The target is human ADP-sugar pyrophosphatase, a Nudix enzyme that hydrolyzes ADP-ribose and related nucleotide sugars. Its site for this 64-residue minibinder consists mostly of loops that mix hydrophobic, aromatic and charged side chains.

Target sequence: MESQEPTESSQNGKQYIISEELISEGKWVKLEKTTYMDPTGKTRTWESVKRTTRKEQTADGVAVIPVLQRTLHYECIVLVKQFRPPMGGYCIEFPAGLIDDGETPEAAALRELEEETGYKGDIAECSPAVCMDPGLSNCTIHIVTVTINGDDAENARPKPKPGDGEFVEVISLPKNDLLQRLDALVAEEHLTVDARVYSYALALKHANAKPFEVPFLKF

Starting binder: KRERIKDFPEYDLFNDEINKQDFSWLSPENREFLEELKDGDEEYDFDEFIEKYQALVKAIKEHR

Modelled complex:
């Protein structure tokens, strides 16, 4: 028999997952039907994507913001360009990858950076787990800022260590002109810039604008 | 094997704000190499290049 009475805790803002039903599963991802409770007491469904690889890690993966610092060069953001089958084309992204079981996000960030770019970096900061595309998937990452001492001999001619089937191009762009350089690349080629990369470039541009001023206070 | 400096892709983002700094204190050898970096036409084997590049960087860092 259906209850028509709202519960005290579910009337406003209380939503929760009721069940998850597998629709289809591949080696690396699965599609589920998620049944959940809306705040009015009505059950609803959502098609949800999840990775099959998450175990005890704090997030599925990492994305690395690699800041390349060299005495005689503009400070650069090190990016990667690779073919992304779901996009049917090339994307410009931060270096990124899944966190191995038993690996810290910081260790994964340094490992993925070296594998994809050849650079050996130093951890500057690590975000909490953040969502990637929560209207579609439960995938989460840590965003890890890494500095690279480009004057160190180990970073003089970085040699990527791509795995089998990996084909990654390294693109370093000046941090002080990142947005314009990204836009120029898109204009020259049919490719897509990752939303996190573009948002980072926009934030740098916005930070160079004058801060908000209170119009009638000058102190 | 021997390539122009400007054809080393790892080093193509030279900071031309360097041109505004006073480098009169550099050794003659380091000053000459700095001018070669700015020009980019001099040819080097990469191992020769990086040895000179790192010597210049070391001198600049020690002066600061």
């Amino acid at each position: 028999m259906e209850s028509q009475e709202p519960t005290e805790s579910s009337q406003n803002g209380k939503q929760y997952i009721i069940s998850e039903e597998l629709i289809s599963e591949g080696k690396w991802v699965k599609l589920e039907k998620t049944t959940y409770m809306d705040p009015t007491g009505k059950t609803r469904t959502w098609e949800s994507v999840k990775r099959t690889t998450r175990k005890e890690q704090t997030a599925d993966g990492v994305a690395v913001i690699p800041v390349l610092q060299r005495t005689l060069h503009y400070e650069c953001i090190v990016l990667v360009k690779q073919f992304r089958p779901p996009m049917g084309g090339y994307c410009i992204e931060f270096p990124a990858g899944l966190i191995d079981d038993g690996e810290t996000p910081e260790a994964a960030a340094l490992r993925e950076l070296e594998e994809e770019t050849g650079y050996k970096g130093d951890i500057a900061e690590c975000s909490p787990a953040v969502c990637m595309d929560p209207g579609l998937s439960n995938c989460t990452i840590h965003i890890v800022t890494v500095t690279i001492n480009g004057d160190d001999a180990e970073n003089a001619r970085p040699k990527p260590k791509p795995g089998d089937g990996e084909f990654v191009e390294v693109i370093s762009l000046p941090k002080n002109d990142l947005l314009q350089r990204l836009d120029a690349l898109v204009a020259e080629e049919h490719l897509t810039v990752d939303a996190r990369v573009y948002s980072y470039a926009l934030a740098l541009k916005h930070a160079n604008a004058k801060p908000f001023e209170v119009p009638f206070l000058k102190f | 094997k021997r390539e122009r400096i400007k054809d080393f892709p790892e080093y193509d983002l030279f900071n031309d704000e360097i041109n505004k700094q006073d480098f009169s204190w550099l050794s003659p050898e380091n000053r000459e190499f700095l001018e070669e970096l700015k020009d980019g036409d001099e040819e080097y084997d990469f191992d020769e290049f990086i040895e000179k590049y790192q010597a210049l960087v070391k001198a600049i860092k020690e002066h600061r």

All structures and outcomes here come from a computer model, and none is measured. Each candidate makes substitutions in the current lead, the best binder so far, and is compared with it.

## Candidate 1

Q: In the binder, Tyr11 hydrogen-bonds to the backbone of target Ala156, Phe14 rests against target Leu72, and Asn19 has no lasting contact. What does Tyr11Phe/Phe14Pro/Asn19Leu do?

A: It comes out slightly ahead in the prediction and becomes the current lead. Phe11 loses the hydrogen bond, Pro14 stays against target Leu72, and Leu19 grazes that leucine. Binder Asp12 gains a salt bridge to target Arg70. Proline may stiffen the loop, but the three effects cannot be separated.

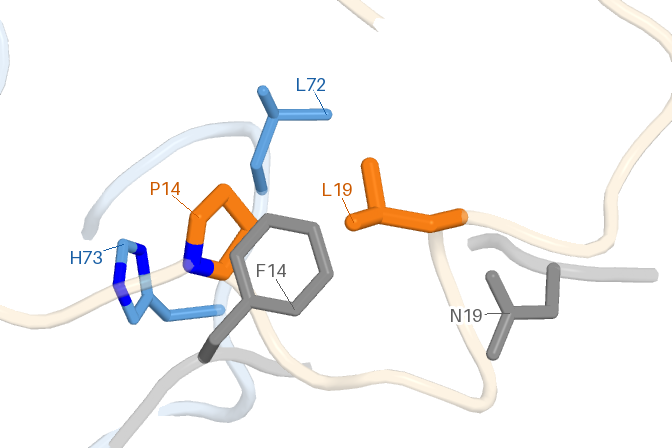
Phe14Pro and Asn19Leu near target Leu72 and His73, with old side chains gray, new ones orange and target residues blue. In every panel, a dashed line is a polar contact in that particular model; the description keeps to bonds found in a majority of the models.

## Candidate 2

Q: Phe46, in the binder's third helix, lies against target Arg157. How does Phe46Tyr, which adds a hydroxyl, fare?

A: It is computed to be slightly unfavorable and is dropped. Tyr46 keeps that contact and hydrogen-bonds to the backbone of target Ala156, but binder Tyr53 leaves target Leu72. The new bond may not repay the lost packing.

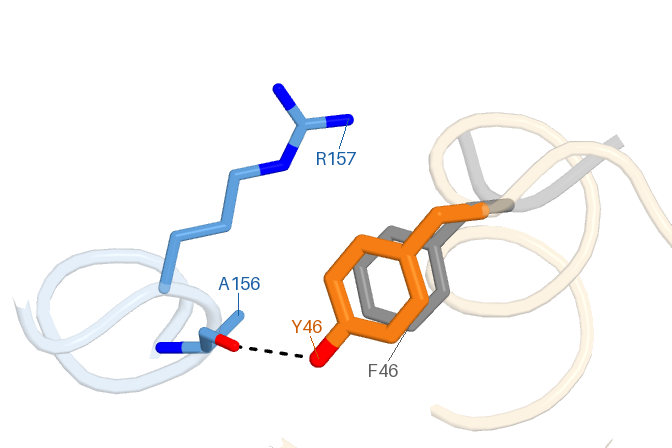
Phe46Tyr beside target Ala156 and Arg157.

## Candidate 3

Q: Binder Lys61, late in the third helix, forms a salt bridge with target Asp151. What follows from Lys61Tyr?

A: The candidate falls slightly behind in the prediction, so lysine stays. Tyr61 finds no steady partner and the binder shifts, plausibly because a neutral ring cannot replace the charge pair.

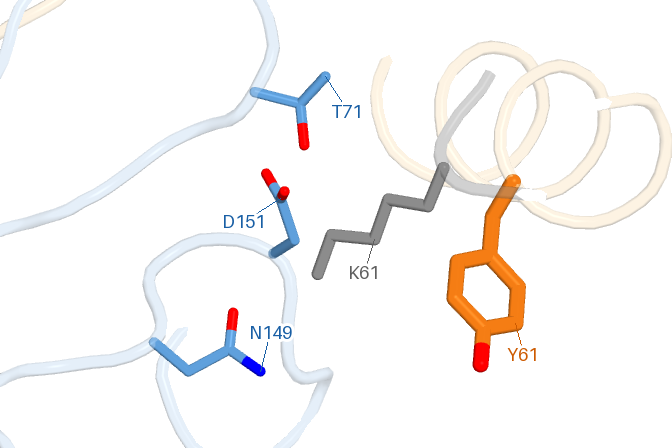
Lys61Tyr with target Thr71, Asn149 and Asp151.

## Candidate 4

Q: In the binder's loop, Glu10 touches target Arg157 and Pro14 touches target Leu72, while Asn15 contacts target Leu72, His73 and Tyr74. What about Glu10Gln/Pro14Ala/Asn15Glu?

A: Predicted binding is essentially unchanged, and the current lead stands. Gln10 hydrogen-bonds to target Arg70 and Tyr119, Ala14's backbone bonds to target His73, and Glu15 keeps most of asparagine's contacts. Lost salt bridges from binder Asp12 and Asp47 may offset the gains.

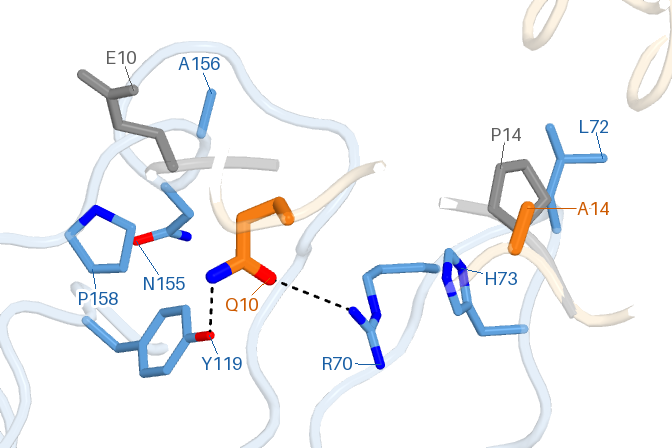
Glu10Gln and Pro14Ala near target Arg70, His73 and Tyr119, with the old binder laid onto the new pose.

## Candidate 5

Q: Binder Asn15 lies along target Leu72 through Tyr74, while third-helix Tyr53 and Gln54 touch target Leu72 and Ala153, respectively. How does Asn15Phe/Tyr53Ile/Gln54Met turn out?

A: It is predicted to destabilize the complex greatly and is discarded. The binder cannot be placed reliably, so its new contacts are unknown. Removing three polar groups may matter, but no single substitution can be blamed.

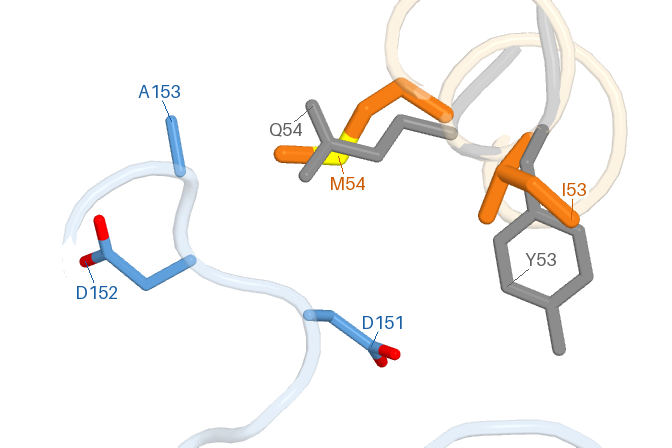
Tyr53Ile and Gln54Met near target Asp151, Asp152 and Ala153, with the old binder overlaid on the new pose.

## Candidate 6

Q: Binder Gln54 sits against target Ala153. What does Gln54Lys do alone?

A: It is computed to be unfavorable, so glutamine remains. Lys54 only brushes target Asp151 and Ala153, forming no salt bridge. It seems to give up packing without finding a partner for its charge.

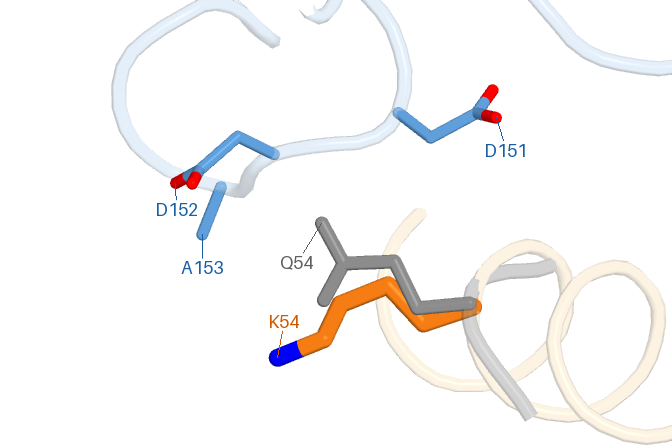
Gln54Lys beside target Asp151, Asp152 and Ala153.

## Candidate 7

Q: In the binder, Asp12 bonds with target Arg70 and His73, Asn15 lies along target Leu72 through Tyr74, and Leu19 grazes target Leu72. Where does Asp12Tyr/Asn15Val/Leu19Met land?

A: Far behind in the prediction, and it is set aside. No dependable bound arrangement emerges. As in candidate 5, a hydrophobic residue replaces Asn15, which makes that position a suspect without isolating it.

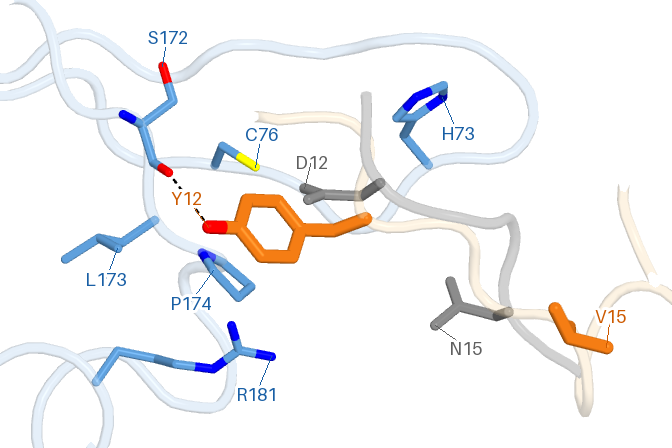
Asp12Tyr and Asn15Val near target His73, Cys76 and Pro174, with the old binder superimposed on the new pose.

## Candidate 8

Q: Ile50, in the binder's third helix, contacts target Ala156. Does Ile50Leu, which only moves a branch point, matter?

A: It is predicted to stabilize the complex and joins the current lead. Leu50 touches the same alanine, so the contacts do not explain the gain. Leucine's greater preference for helices is one possible reason.

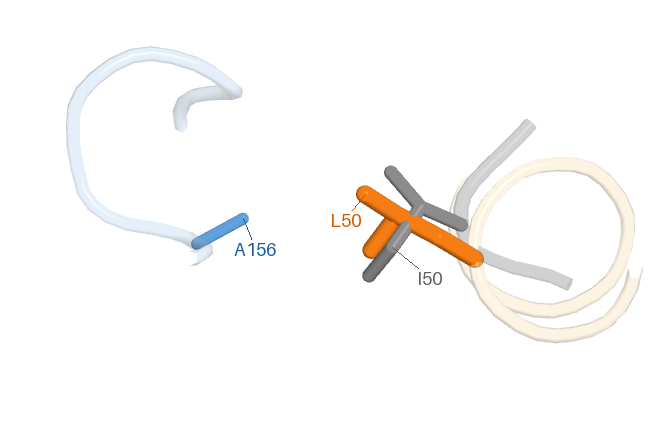
Ile50Leu beside target Ala156.

## Candidate 9

Q: Binder loop residues Arg2 and Gln21 lack steady partners, whereas Asp12 bonds with target Arg70 and His73. What comes of Arg2Lys/Asp12Leu/Gln21Glu?

A: The prediction is about level, and none is kept. Lys2 and Glu21 remain unengaged, while Leu12 loses the salt bridge but retains the backbone bond to target His73. A new bridge from binder Glu3 to target Arg157 may compensate.

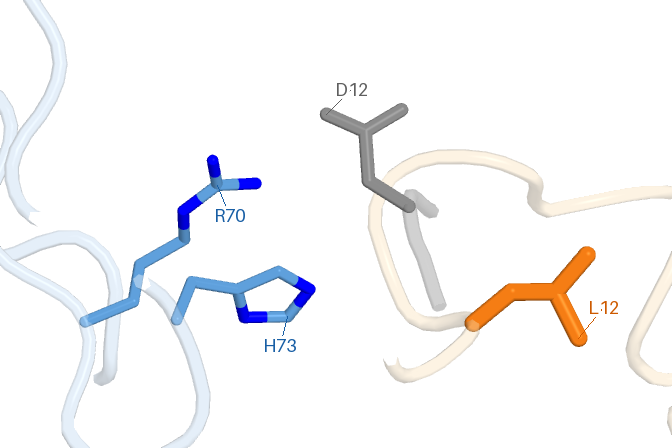
Asp12Leu with target Arg70 and His73.

## Candidate 10

Q: Glu17, in the binder's first helix, skims target Tyr74. What is the effect of Glu17Ile?

A: Computed binding hardly moves, so glutamate stays. Ile17 meets the ring just as lightly, suggesting that this position is too peripheral to bury an isoleucine.

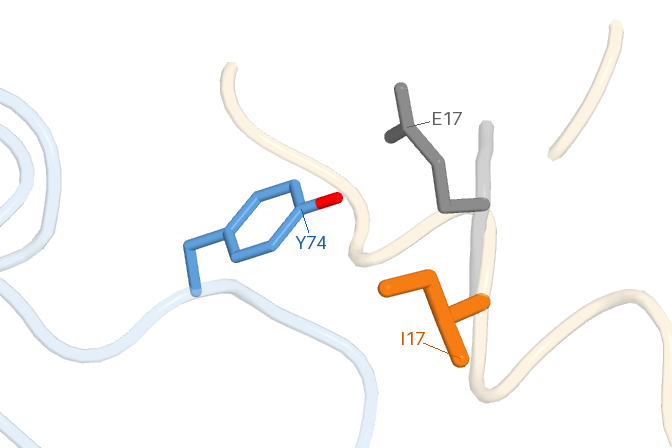
Glu17Ile near target Tyr74.

## Candidate 11

Q: Binder Glu17 skims target Tyr74, its neighbor Ile18 covers target Leu72 through Tyr74, and binder Leu50 meets target Ala156. How does Glu17Tyr/Ile18Met/Leu50Gly compare?

A: It is computed to be strongly unfavorable and is dropped. Tyr17 now covers target Leu72 through Tyr74, but Met18 holds only Leu72, and Gly50 loses touch with the target. Glycine may both leave a gap and loosen the helix, though it is not tested alone.

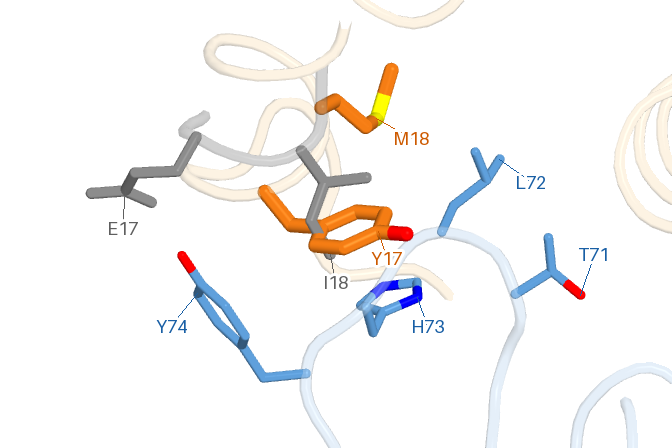
Glu17Tyr and Ile18Met with target Leu72, His73 and Tyr74.

## Candidate 12

Q: Binder loop residue Pro9 has no lasting target contact. What does Pro9Asp change?

A: Predicted binding stays much the same, and proline is retained. Asp9 also lacks a partner. The binder shifts and exchanges some loop bonds for others, perhaps of similar worth.

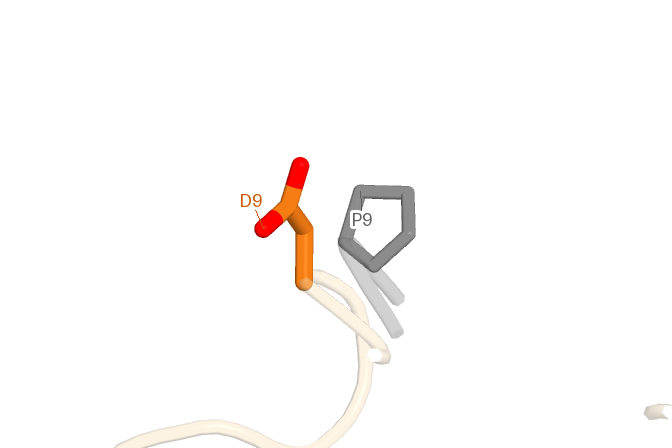
Pro9Asp, with the old binder laid onto the new pose and no target residue near enough to draw.

## Candidate 13

Q: The backbone of binder loop residue Leu13 hydrogen-bonds to target His73. How does Leu13Thr fare?

A: It comes out far ahead in the prediction and becomes the current lead. Thr13 pairs backbone to backbone with target Tyr74 and nestles against target strand residues Cys76 and Pro174. Binder Glu10 gains bonds to target Arg70 and Arg157, while binder Asp12 loses its salt bridge. Small, beta-branched threonine favors extended backbones, which may let the loop fit closer.

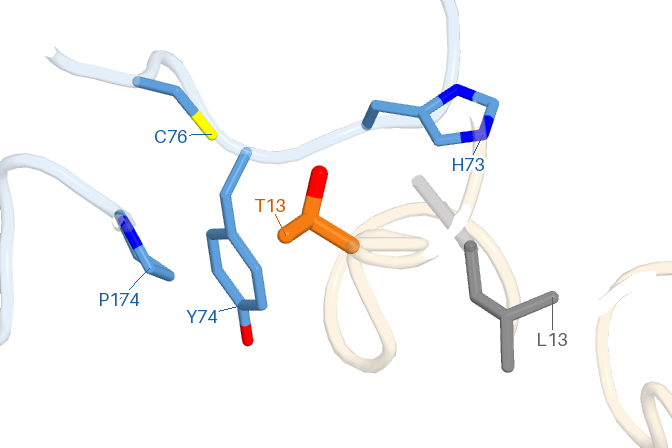
Leu13Thr among target His73, Tyr74, Cys76 and Pro174, with the old binder overlaid on the new pose.

## Candidate 14

Q: In the binder's helices, Asp16 grazes target Tyr74, Phe46 lies against target Arg157, and Gln54 now hydrogen-bonds to the backbone of target Asp151. What does Asp16Tyr/Phe46Gln/Gln54Leu do?

A: It is predicted to destabilize the complex severely, so the current lead stands. Tyr16 remains marginal, Gln46 disengages, and Leu54 trades its hydrogen bond for contact with target Ala156. Binder Thr13 also leaves target Cys76. Several of these losses probably contribute.

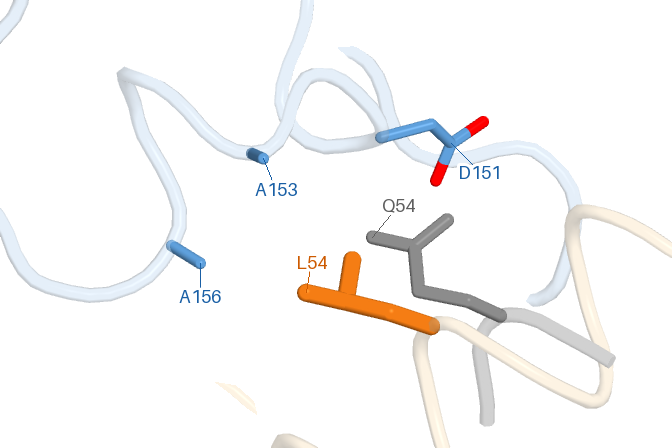
Gln54Leu near target Asp151, Ala153 and Ala156.

## What the target wants

The best design carries Tyr11Phe/Leu13Thr/Phe14Pro/Asn19Leu/Ile50Leu. It comes out far ahead of the start in the prediction, with a confidently modelled interface.

Final binder: KRERIKDFPEFDTPNDEILKQDFSWLSPENREFLEELKDGDEEYDFDEFLEKYQALVKAIKEHR

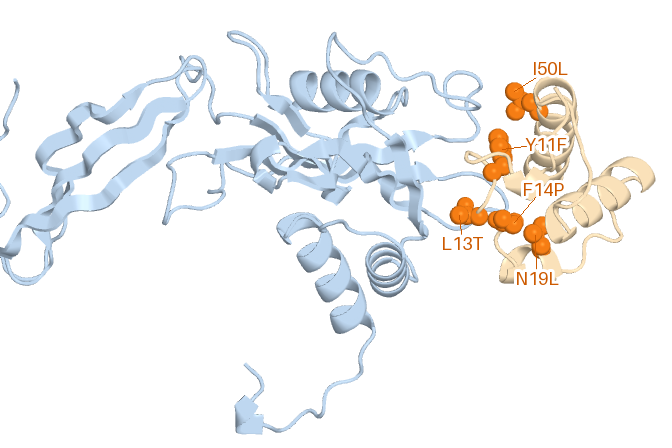
The final complex, with the target pale blue, the binder pale orange and side chains that differ from the start as orange spheres.

The predictions favor a binder loop that pairs its backbone with target Leu72 and Tyr74. Threonine at 13 gives the clearest single gain, and position 15 appears to suit a polar side chain. Binder Glu10 pairs with target Arg157, while hydrophobic binder residues Leu19, Leu37, Leu56 and Ile60 surround target Leu72.

Along the third helix, they favor phenylalanine at 46 against target Arg157, leucine at 50 against target Ala156, and glutamine at 54 and lysine at 61 engaging target Asp151, as binder Tyr53 also does.

They disfavor lysine at 54 and, slightly, tyrosine at 46 or 61. Hydrophobic residues at 15 or 54, glutamine at 46 and glycine at 50 also look worth avoiding, although that evidence comes only from combined substitutions.